A proline on a helix of the target, a DUF3783 domain-containing protein from Lachnospiraceae, offers a nonpolar ring for a binder to lean on. The site continues across neighboring strands and loops to a helix rich in glutamates.

Target sequence: MEKKILYIHRKDVDKVNKVRGVAIIRKIRLLSAPEEEILSLPEDAELLKFIGFSPKEVGEFLTDLKKLGIRVDLKCMETEHNRDWSLLQLYKELEEEHQYMTARRQEQQNEENPS

Starting minibinder, 65 residues: MNKELVAIVLDFLDEMRHPFFSESDLLSFLGSMPELTEEDKQIIIDYYEKRNKKWKKYKKKKKKQ

The predicted pose of the binder on its target:
């Protein structure tokens, strides 16, 4: 299957251009979403979905992004489970897990630092 | 055992964080990697289950709403 990404950032056009540039160089197909779905997201929304990537290929792509100073918090693979989700549903699930995991990490750091 | 490939997969799971929302998604993902032995796959499954245990409980509660 051909490698594809869906990359959304509602505010940062320069970041969008850089992410898309890496994908173009690597011959990765760029997907788009309907404008009305993008507008349903928060104004600062950002997400990245990989389709048809192996774990190694994801790592290589993310390494290229890091070389450009780019980090994306909300990332996922397309699966049978999420394939038919709307963009808003995908974003909400990614954000909820990210917030849950971030809160859990903060609690762990506080426990390691009491003395 | 393919220690290098196992390490690559574990790093991938840590980086992506966002789960396969069912065990079947994880199993299908691992099945696409014939280089992994069944022992290697079990190590990855155990790691993922341990890491996401509380998250899965949280999601089950929210699903009832």
């Amino acid at each position: 299957m051909e490698k594809k990404i869906l990359y959304i950032h509602r505010k940062d056009v320069d970041k969008v251009n850089k992410v898309r540039g890496v994908a173009i160089i690597r011959k990765i197909r760029l997907l788009s979403a309907p404008e009305e779905e993008i507008l349903s997201l928060p104004e600062d929304a950002e997400l990245l979905k990989f389709i048809g990537f192996s774990p190694k290929e994801v790592g290589e792509f993310l390494t290229d992004l890091k070389k450009l100073g780019i980090r994306v918090d909300l990332k996922c693979m397309e699966t049978e489970h999420n394939r038919d989700w709307s963009l808003l549903q995908l974003y909400k699930e990614l954000e909820e897990e990210h917030q849950y995991m971030t809160a859990r990490r903060q609690e762990q750091q506080n426990e390691e630092n009491p003395s | 055992m393919n220690k290098e490939l196992v390490a690559i997969v574990l790093d991938f799971l840590d980086e992506m964080r966002h789960p396969f929302f069912s065990e079947s998604d994880l199993l299908s993902f691992l099945g696409s990697m014939p280089e992994l032995t069944e022992e290697d796959k079990q190590i990855i499954i155990d790691y993922y289950e341990k890491r996401n245990k509380k998250w899965k409980k949280y999601k089950k509660k929210k699903k009832k709403q």

All structures and binding effects here are computed predictions, not experimental findings.

At the start, binder F12, F29 and M33 gather around that proline, target P55. Binder M16 lies on the strands, and the binder's third helix faces target E93, E96, E97 and Y100. Each trial makes substitutions in the running best binder, and only improvements are carried forward.

Trial 1. The R17→Y + R51→D + W55→I + K62→N variant is predicted to engage the target less strongly than the starting design. It cannot be placed reliably, so its contacts are unknown. Plausible costs are the loss of binder W55's ring against target E96, E97 and Y100, and of binder K62's salt bridge to E96.

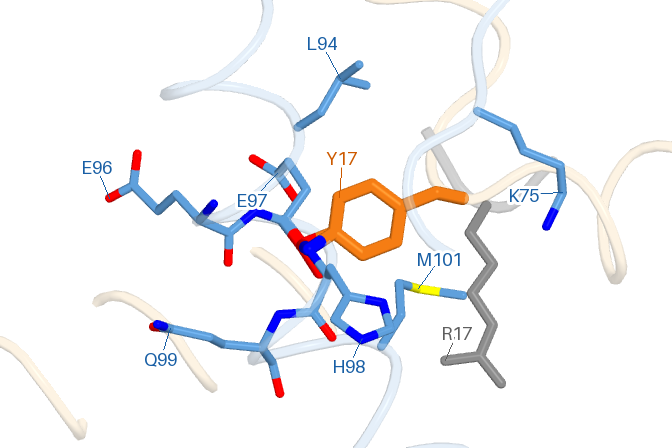
R17→Y near target K75, L94 and E97, with the old side chain gray, the new one orange and target residues blue. Each close-up shows one of several predicted models, with close polar atoms joined by dashes; the text follows the consensus of the predictions, so the two can differ.

Trial 2. The sequence containing F29→I is predicted to bind more tightly. In the binder's second helix, isoleucine keeps the contact with target P55 and adds M77, while binder D25 settles against target T79. The smaller, branched side chain may let this helix sit closer. I29 is carried forward.

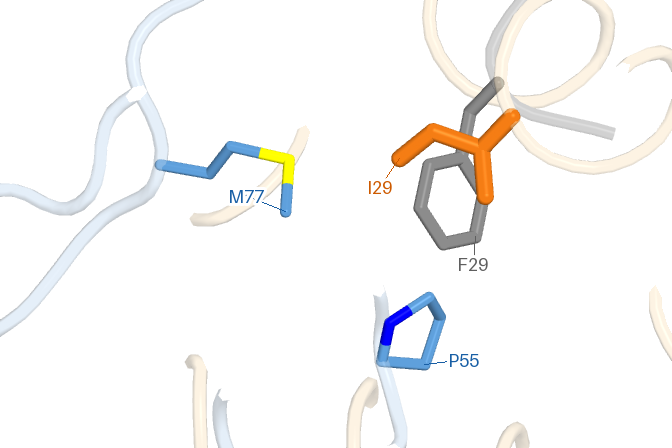
F29→I beside target P55 and M77.

Trial 3. The D25→A + R51→P variant's modelled binding falls far below the running best. Binder D25 had rested on target T79, and binder R51 on target M101, but the variant has no dependable placement. Proline may disrupt the third helix, although its effect cannot be separated from losing the aspartate.

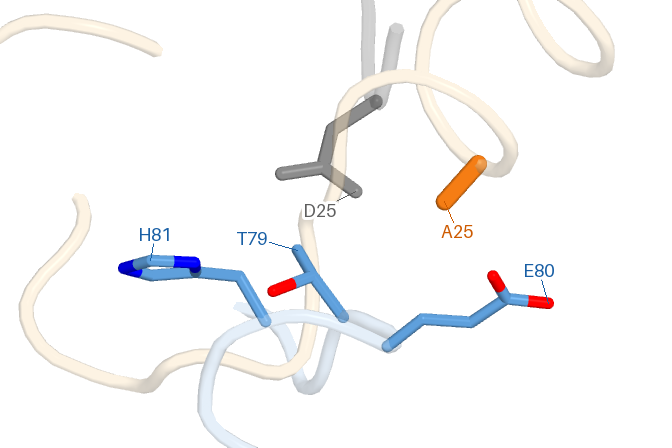
D25→A, laid onto the earlier design's pose, near target T79, E80 and H81.

Trial 4. With P19→S, the predicted interaction is essentially undisturbed. Unlike proline, serine has a backbone NH, and this loop position now hydrogen-bonds through its backbone to target E97. Binder R17 also pairs backbones with target K75. These bonds bring no clear benefit, so P19 stays.

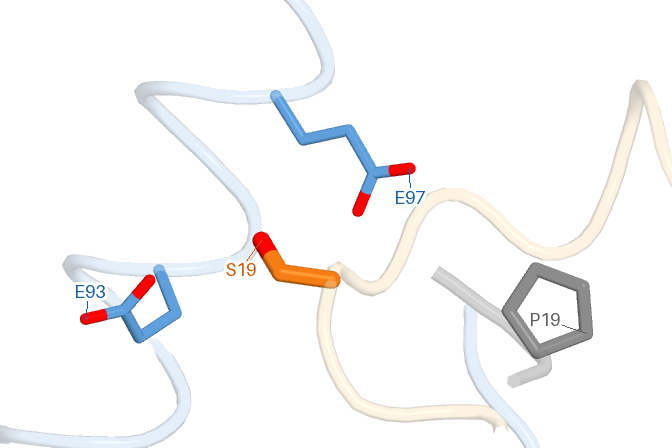
P19→S near target E93 and E97, with the old binder laid onto the new pose.

Trial 5. The E15→Q + Y58→V variant is expected to engage the target less strongly than the running best. Glutamine in the first helix touches target L62 and K75 but lacks the charge for the K75 salt bridge. Valine in the third helix keeps target Y100 and loses E96. Either loss could matter.

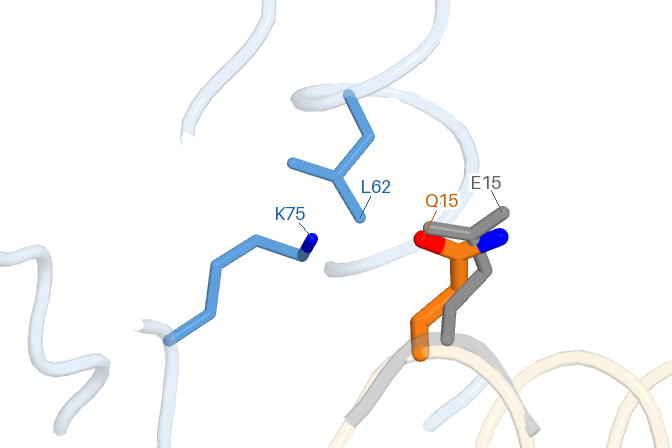
E15→Q beside target L62 and K75.

Trial 6. The sequence containing F20→T + K59→R binds more tightly in the prediction. Binder F20 only grazed target T79, whereas threonine nestles against target C76, W85, L90 and L94, its backbone bonding to T79 and N82. Arginine keeps the salt bridge to target E93 and adds E96, as its broad charged group allows. Either could explain the gain, and both are kept.

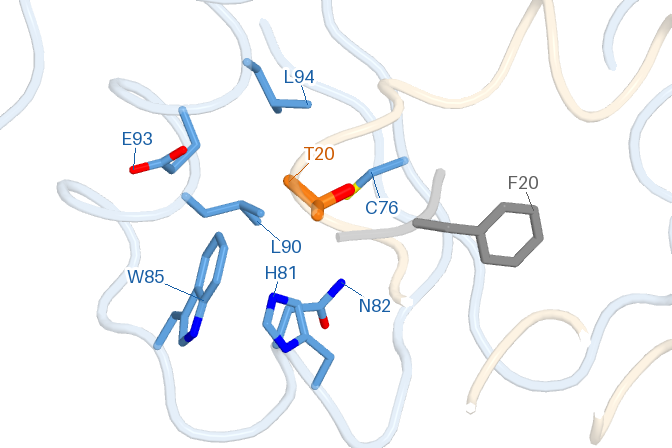
F20→T among target C76, N82, W85, L90 and L94, with the old binder laid onto the new pose.

Trial 7. The R17→Y + K61→R variant's computed binding parallels the running best. In the loop, tyrosine gives up the salt bridge to target E97 but spreads onto H98 and M101, perhaps an even trade. Binder position 61 makes no lasting contact either way. Neither substitution is kept.

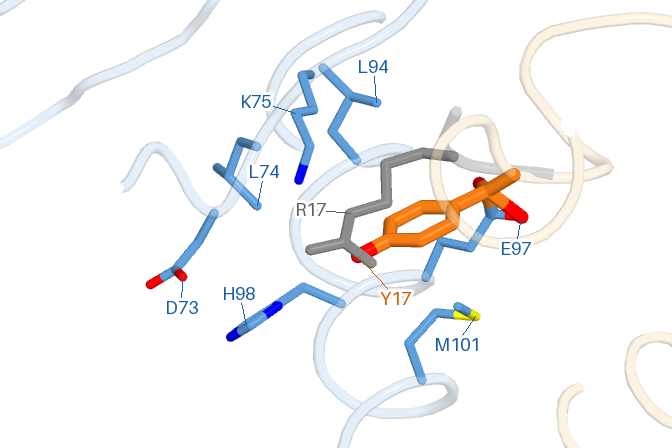
R17→Y near target E97, H98 and M101.

Trial 8. With I8→L + S22→E, the predicted interaction is undermined. Binder position 8 still touches target P55 and K56, and position 22 still touches target H81. Contacts are even added elsewhere, so they do not explain the decline.

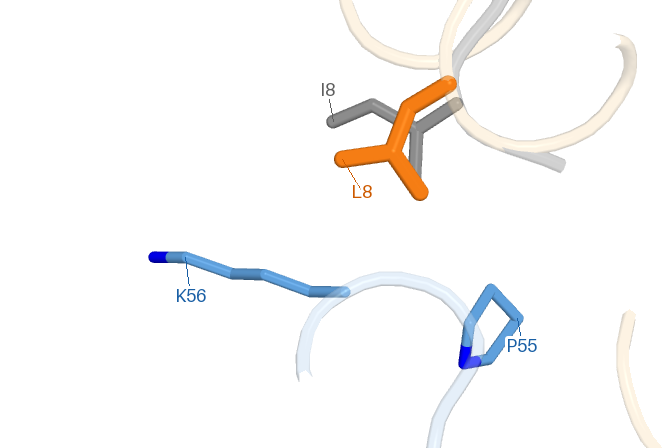
I8→L beside target P55 and K56.

Trial 9. The P19→S + F21→M + K54→G + Y58→W variant is predicted to engage the target more strongly than the running best. Where proline simply lay against target E97, serine hydrogen-bonds to E97 and the backbone of E93. Tryptophan's larger ring covers target Q99 as well as Y100. Methionine retains the contact with target T79, and position 54 remains peripheral. All four are carried forward, and none can take sole credit, especially as P19→S alone was neutral earlier.

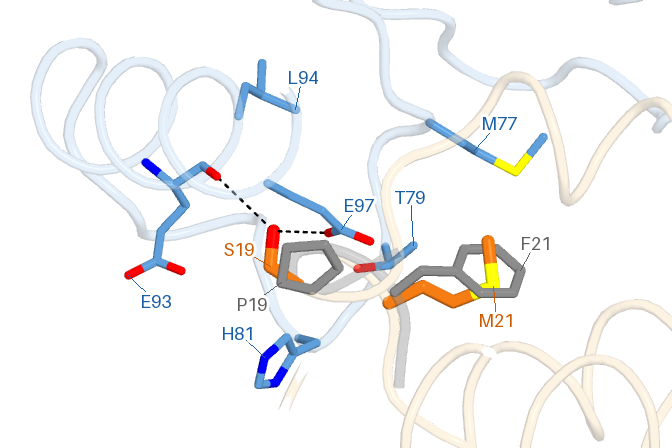
P19→S + F21→M near target T79, H81, E93 and E97.

Trial 10. The sequence containing F12→S + R59→K is predicted to bind far more loosely. In the first helix, phenylalanine spanned target P55, V58 and M77. Serine reaches only P55, though it hydrogen-bonds to that backbone. Uncovering this nonpolar patch is probably costly, but lysine also drops the salt bridge to target E96.

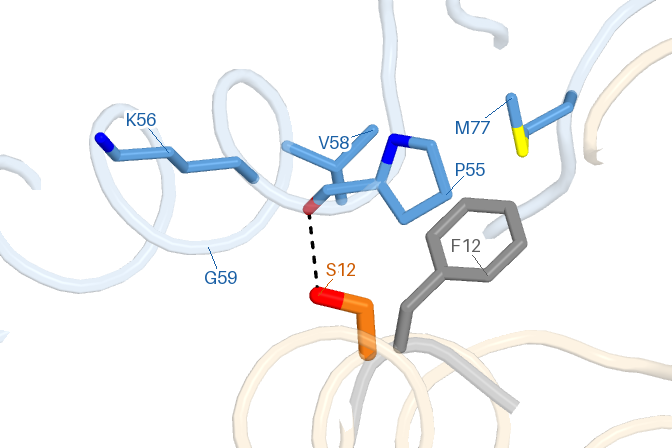
F12→S beside target P55, V58 and M77.

Trial 11. The R17→S + W55→Y variant's modelled binding outperforms the running best. Arginine had lain on target L94 and E97 and bonded to the backbone of D73. Serine instead pairs backbones with target K75, touches C76 and hydrogen-bonds to E97. Tyrosine preserves tryptophan's packing on target E96, E97 and Y100 and adds a hydrogen bond to E93. Hydroxyls seem well suited to these glutamates, and both substitutions are kept.

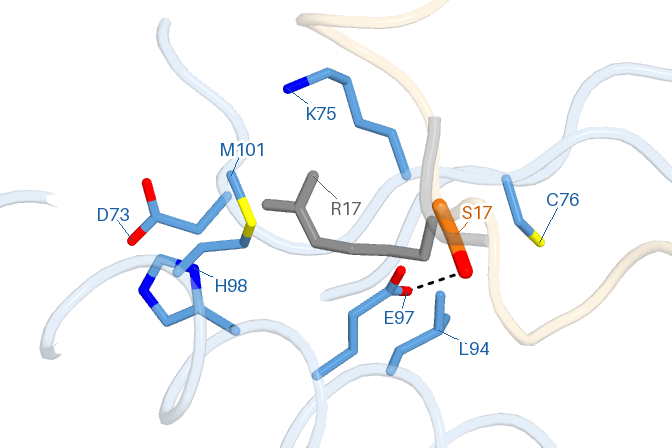
R17→S near target D73, K75, C76 and E97.

Trial 12. With M16→V, the computed interaction is largely undisturbed. Methionine reached from the loop onto target F50, K75, C76 and M77, while the shorter valine merely brushes V58, K75 and C76. The contacts do not explain why this is tolerated. M16 stays.

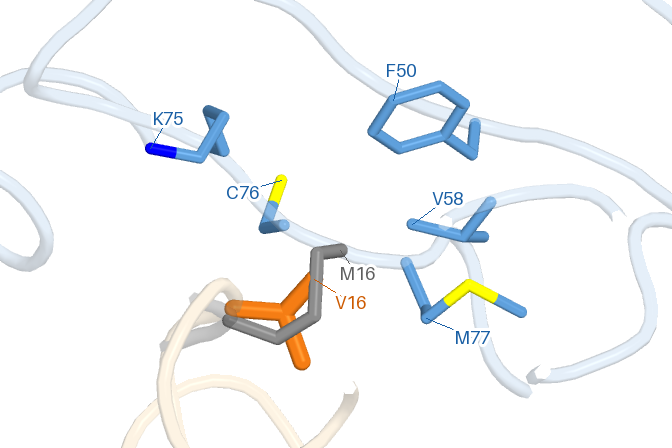
M16→V among target F50, V58, K75, C76 and M77.

Trial 13. The H18→I + T20→G variant is expected to engage the target about as strongly as the running best. Position 18 bonds to target E97 through its backbone, which isoleucine preserves. Glycine gives up packing on target W85, L90, E93 and L94, and its backbone bonds to T79 instead of N82. New contacts elsewhere, including binder I29 on target M77, may compensate. Neither is adopted.

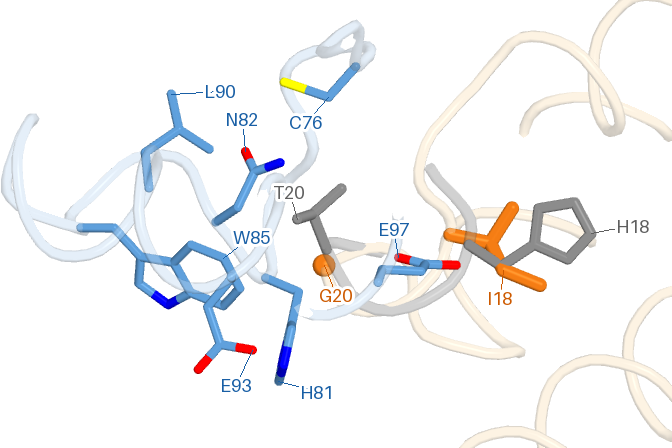
H18→I + T20→G near target N82, W85, L90 and E97.

Trial 14. The sequence containing H18→F + D25→R is predicted to bind much more loosely. Phenylalanine keeps the backbone bond to target E97, but arginine in the second helix loses aspartate's hydrogen bond to target T79 and scarcely meets it. Binder T20 also lifts off target L90 and L94. A long, positive side chain may fit poorly at 25, though it is not tested alone.

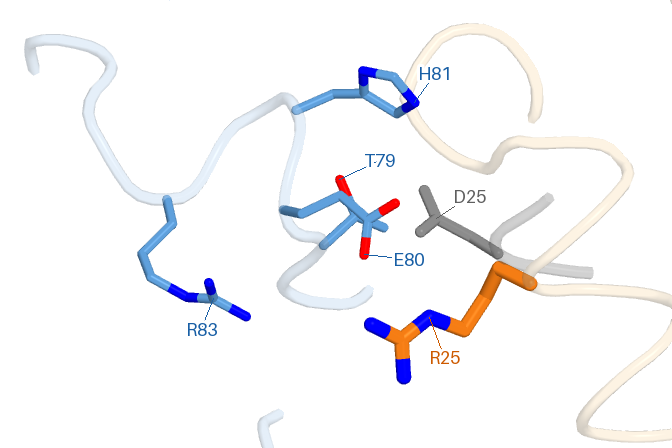
D25→R near target T79, E80, H81 and R83.

Trial 15. The S19→T + R51→N variant's predicted binding underperforms the running best. Threonine retains serine's hydrogen bonds to target E93 and E97. Asparagine exchanges arginine's salt bridge to target E97 and packing on M101 and R104 for a hydrogen bond to R104. Lost reach and charge at 51 seem the likelier cause.

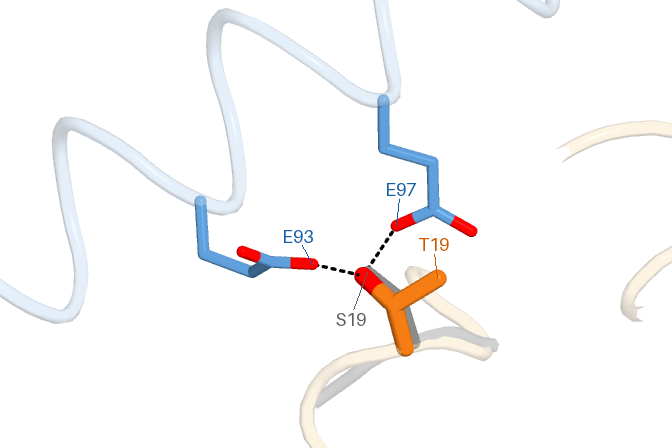
S19→T beside target E93 and E97.

Trial 16. With H18→E + S19→P + M21→F + R59→K, the modelled interaction is severely undermined. Glutamate puts a negative charge beside target E97, proline removes serine's hydrogen bonds to E93 and E97, and lysine loses the salt bridge to E93. Phenylalanine rests more fully on target T79. Several setbacks along the acidic helix probably add up.

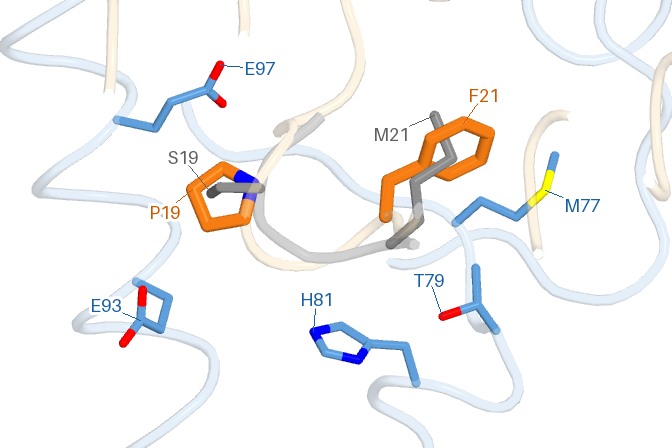
S19→P + M21→F near target T79, H81, E93 and E97.

Trial 17. The F12→Q + Y55→K variant is predicted to engage the target far less strongly than the running best. Lysine keeps tyrosine's packing partners and forms salt bridges to target E93 and E96. Glutamine, however, loses target V58 and M77, and binder I8 leaves target P55 and K56. As in trial 10, a polar residue at 12 is the suspect, again without being isolated.

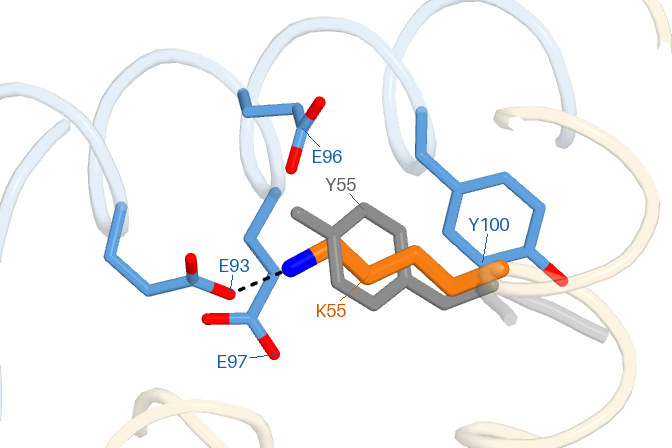
Y55→K among target E93, E96, E97 and Y100.

Trial 18. The sequence containing E15→R + S17→G + S22→G + Y55→F binds more loosely in the prediction. Arginine forfeits the salt bridge to target K75. Removing the hydroxyls at binder 17 and 55 removes hydrogen bonds to target E97 and E93 respectively, and G22 hardly reaches target H81. The cost may be shared.

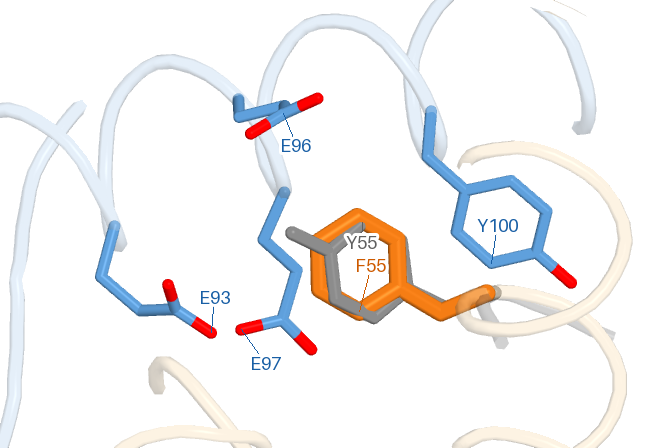
Y55→F among target E93, E96, E97 and Y100.

Trial 19. The T20→V + S22→T variant's computed binding parallels the running best. Valine, shaped like threonine, retains the packing around target W85 and the backbone bond to N82, suggesting that the hydroxyl at 20 is dispensable. Binder position 22 still rests on target H81. Neither is kept.

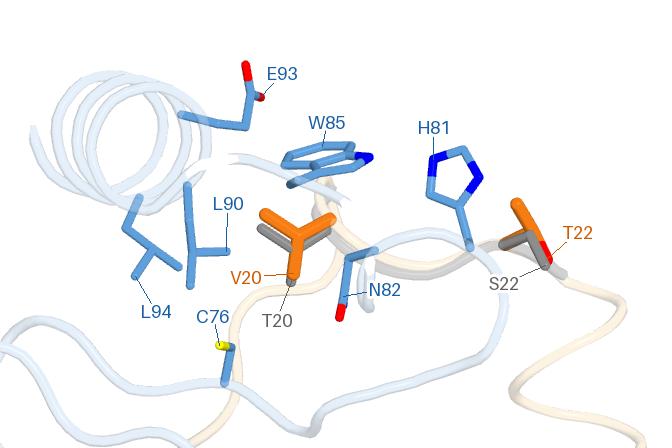
T20→V + S22→T near target H81, N82, W85 and L94.

The overall best is the design from trial 11, predicted to bind far better than the start. It carries R17→S + P19→S + F20→T + F21→M + F29→I + K54→G + W55→Y + Y58→W + K59→R.

Final sequence: MNKELVAIVLDFLDEMSHSTMSESDLLSILGSMPELTEEDKQIIIDYYEKRNKGYKKWRKKKKKQ

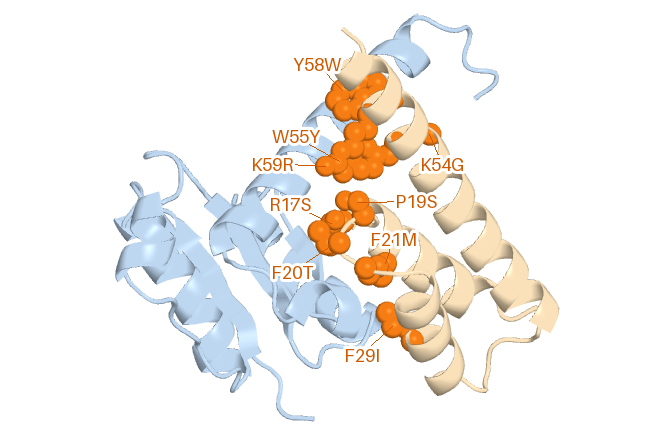
The final complex, with the target pale blue, the binder pale orange and side chains that differ from the start as orange spheres.

For this target, the predictions favor nonpolar cover around P55, V58 and M77, supplied by binder F12 and supported by I29, the one substitution shown to help alone. Along the target's acidic helix they favor hydroxyls at binder 17, 19 and 55, arginines at 51 and 59, and aromatic rings at 55 and 58 against target Y100. They also favor keeping binder E15 opposite target K75 and binder D25 beside target T79. Binder position 20 appears to suit a small residue, with threonine, valine and glycine faring similarly, and 16 tolerates valine.

The cautions are less certain because they come from combined substitutions. The predictions argue against a polar residue at binder 12, losing the acids at 15 or 25, replacing the arginines at 51 or 59, and adding negative charge beside the target's glutamates.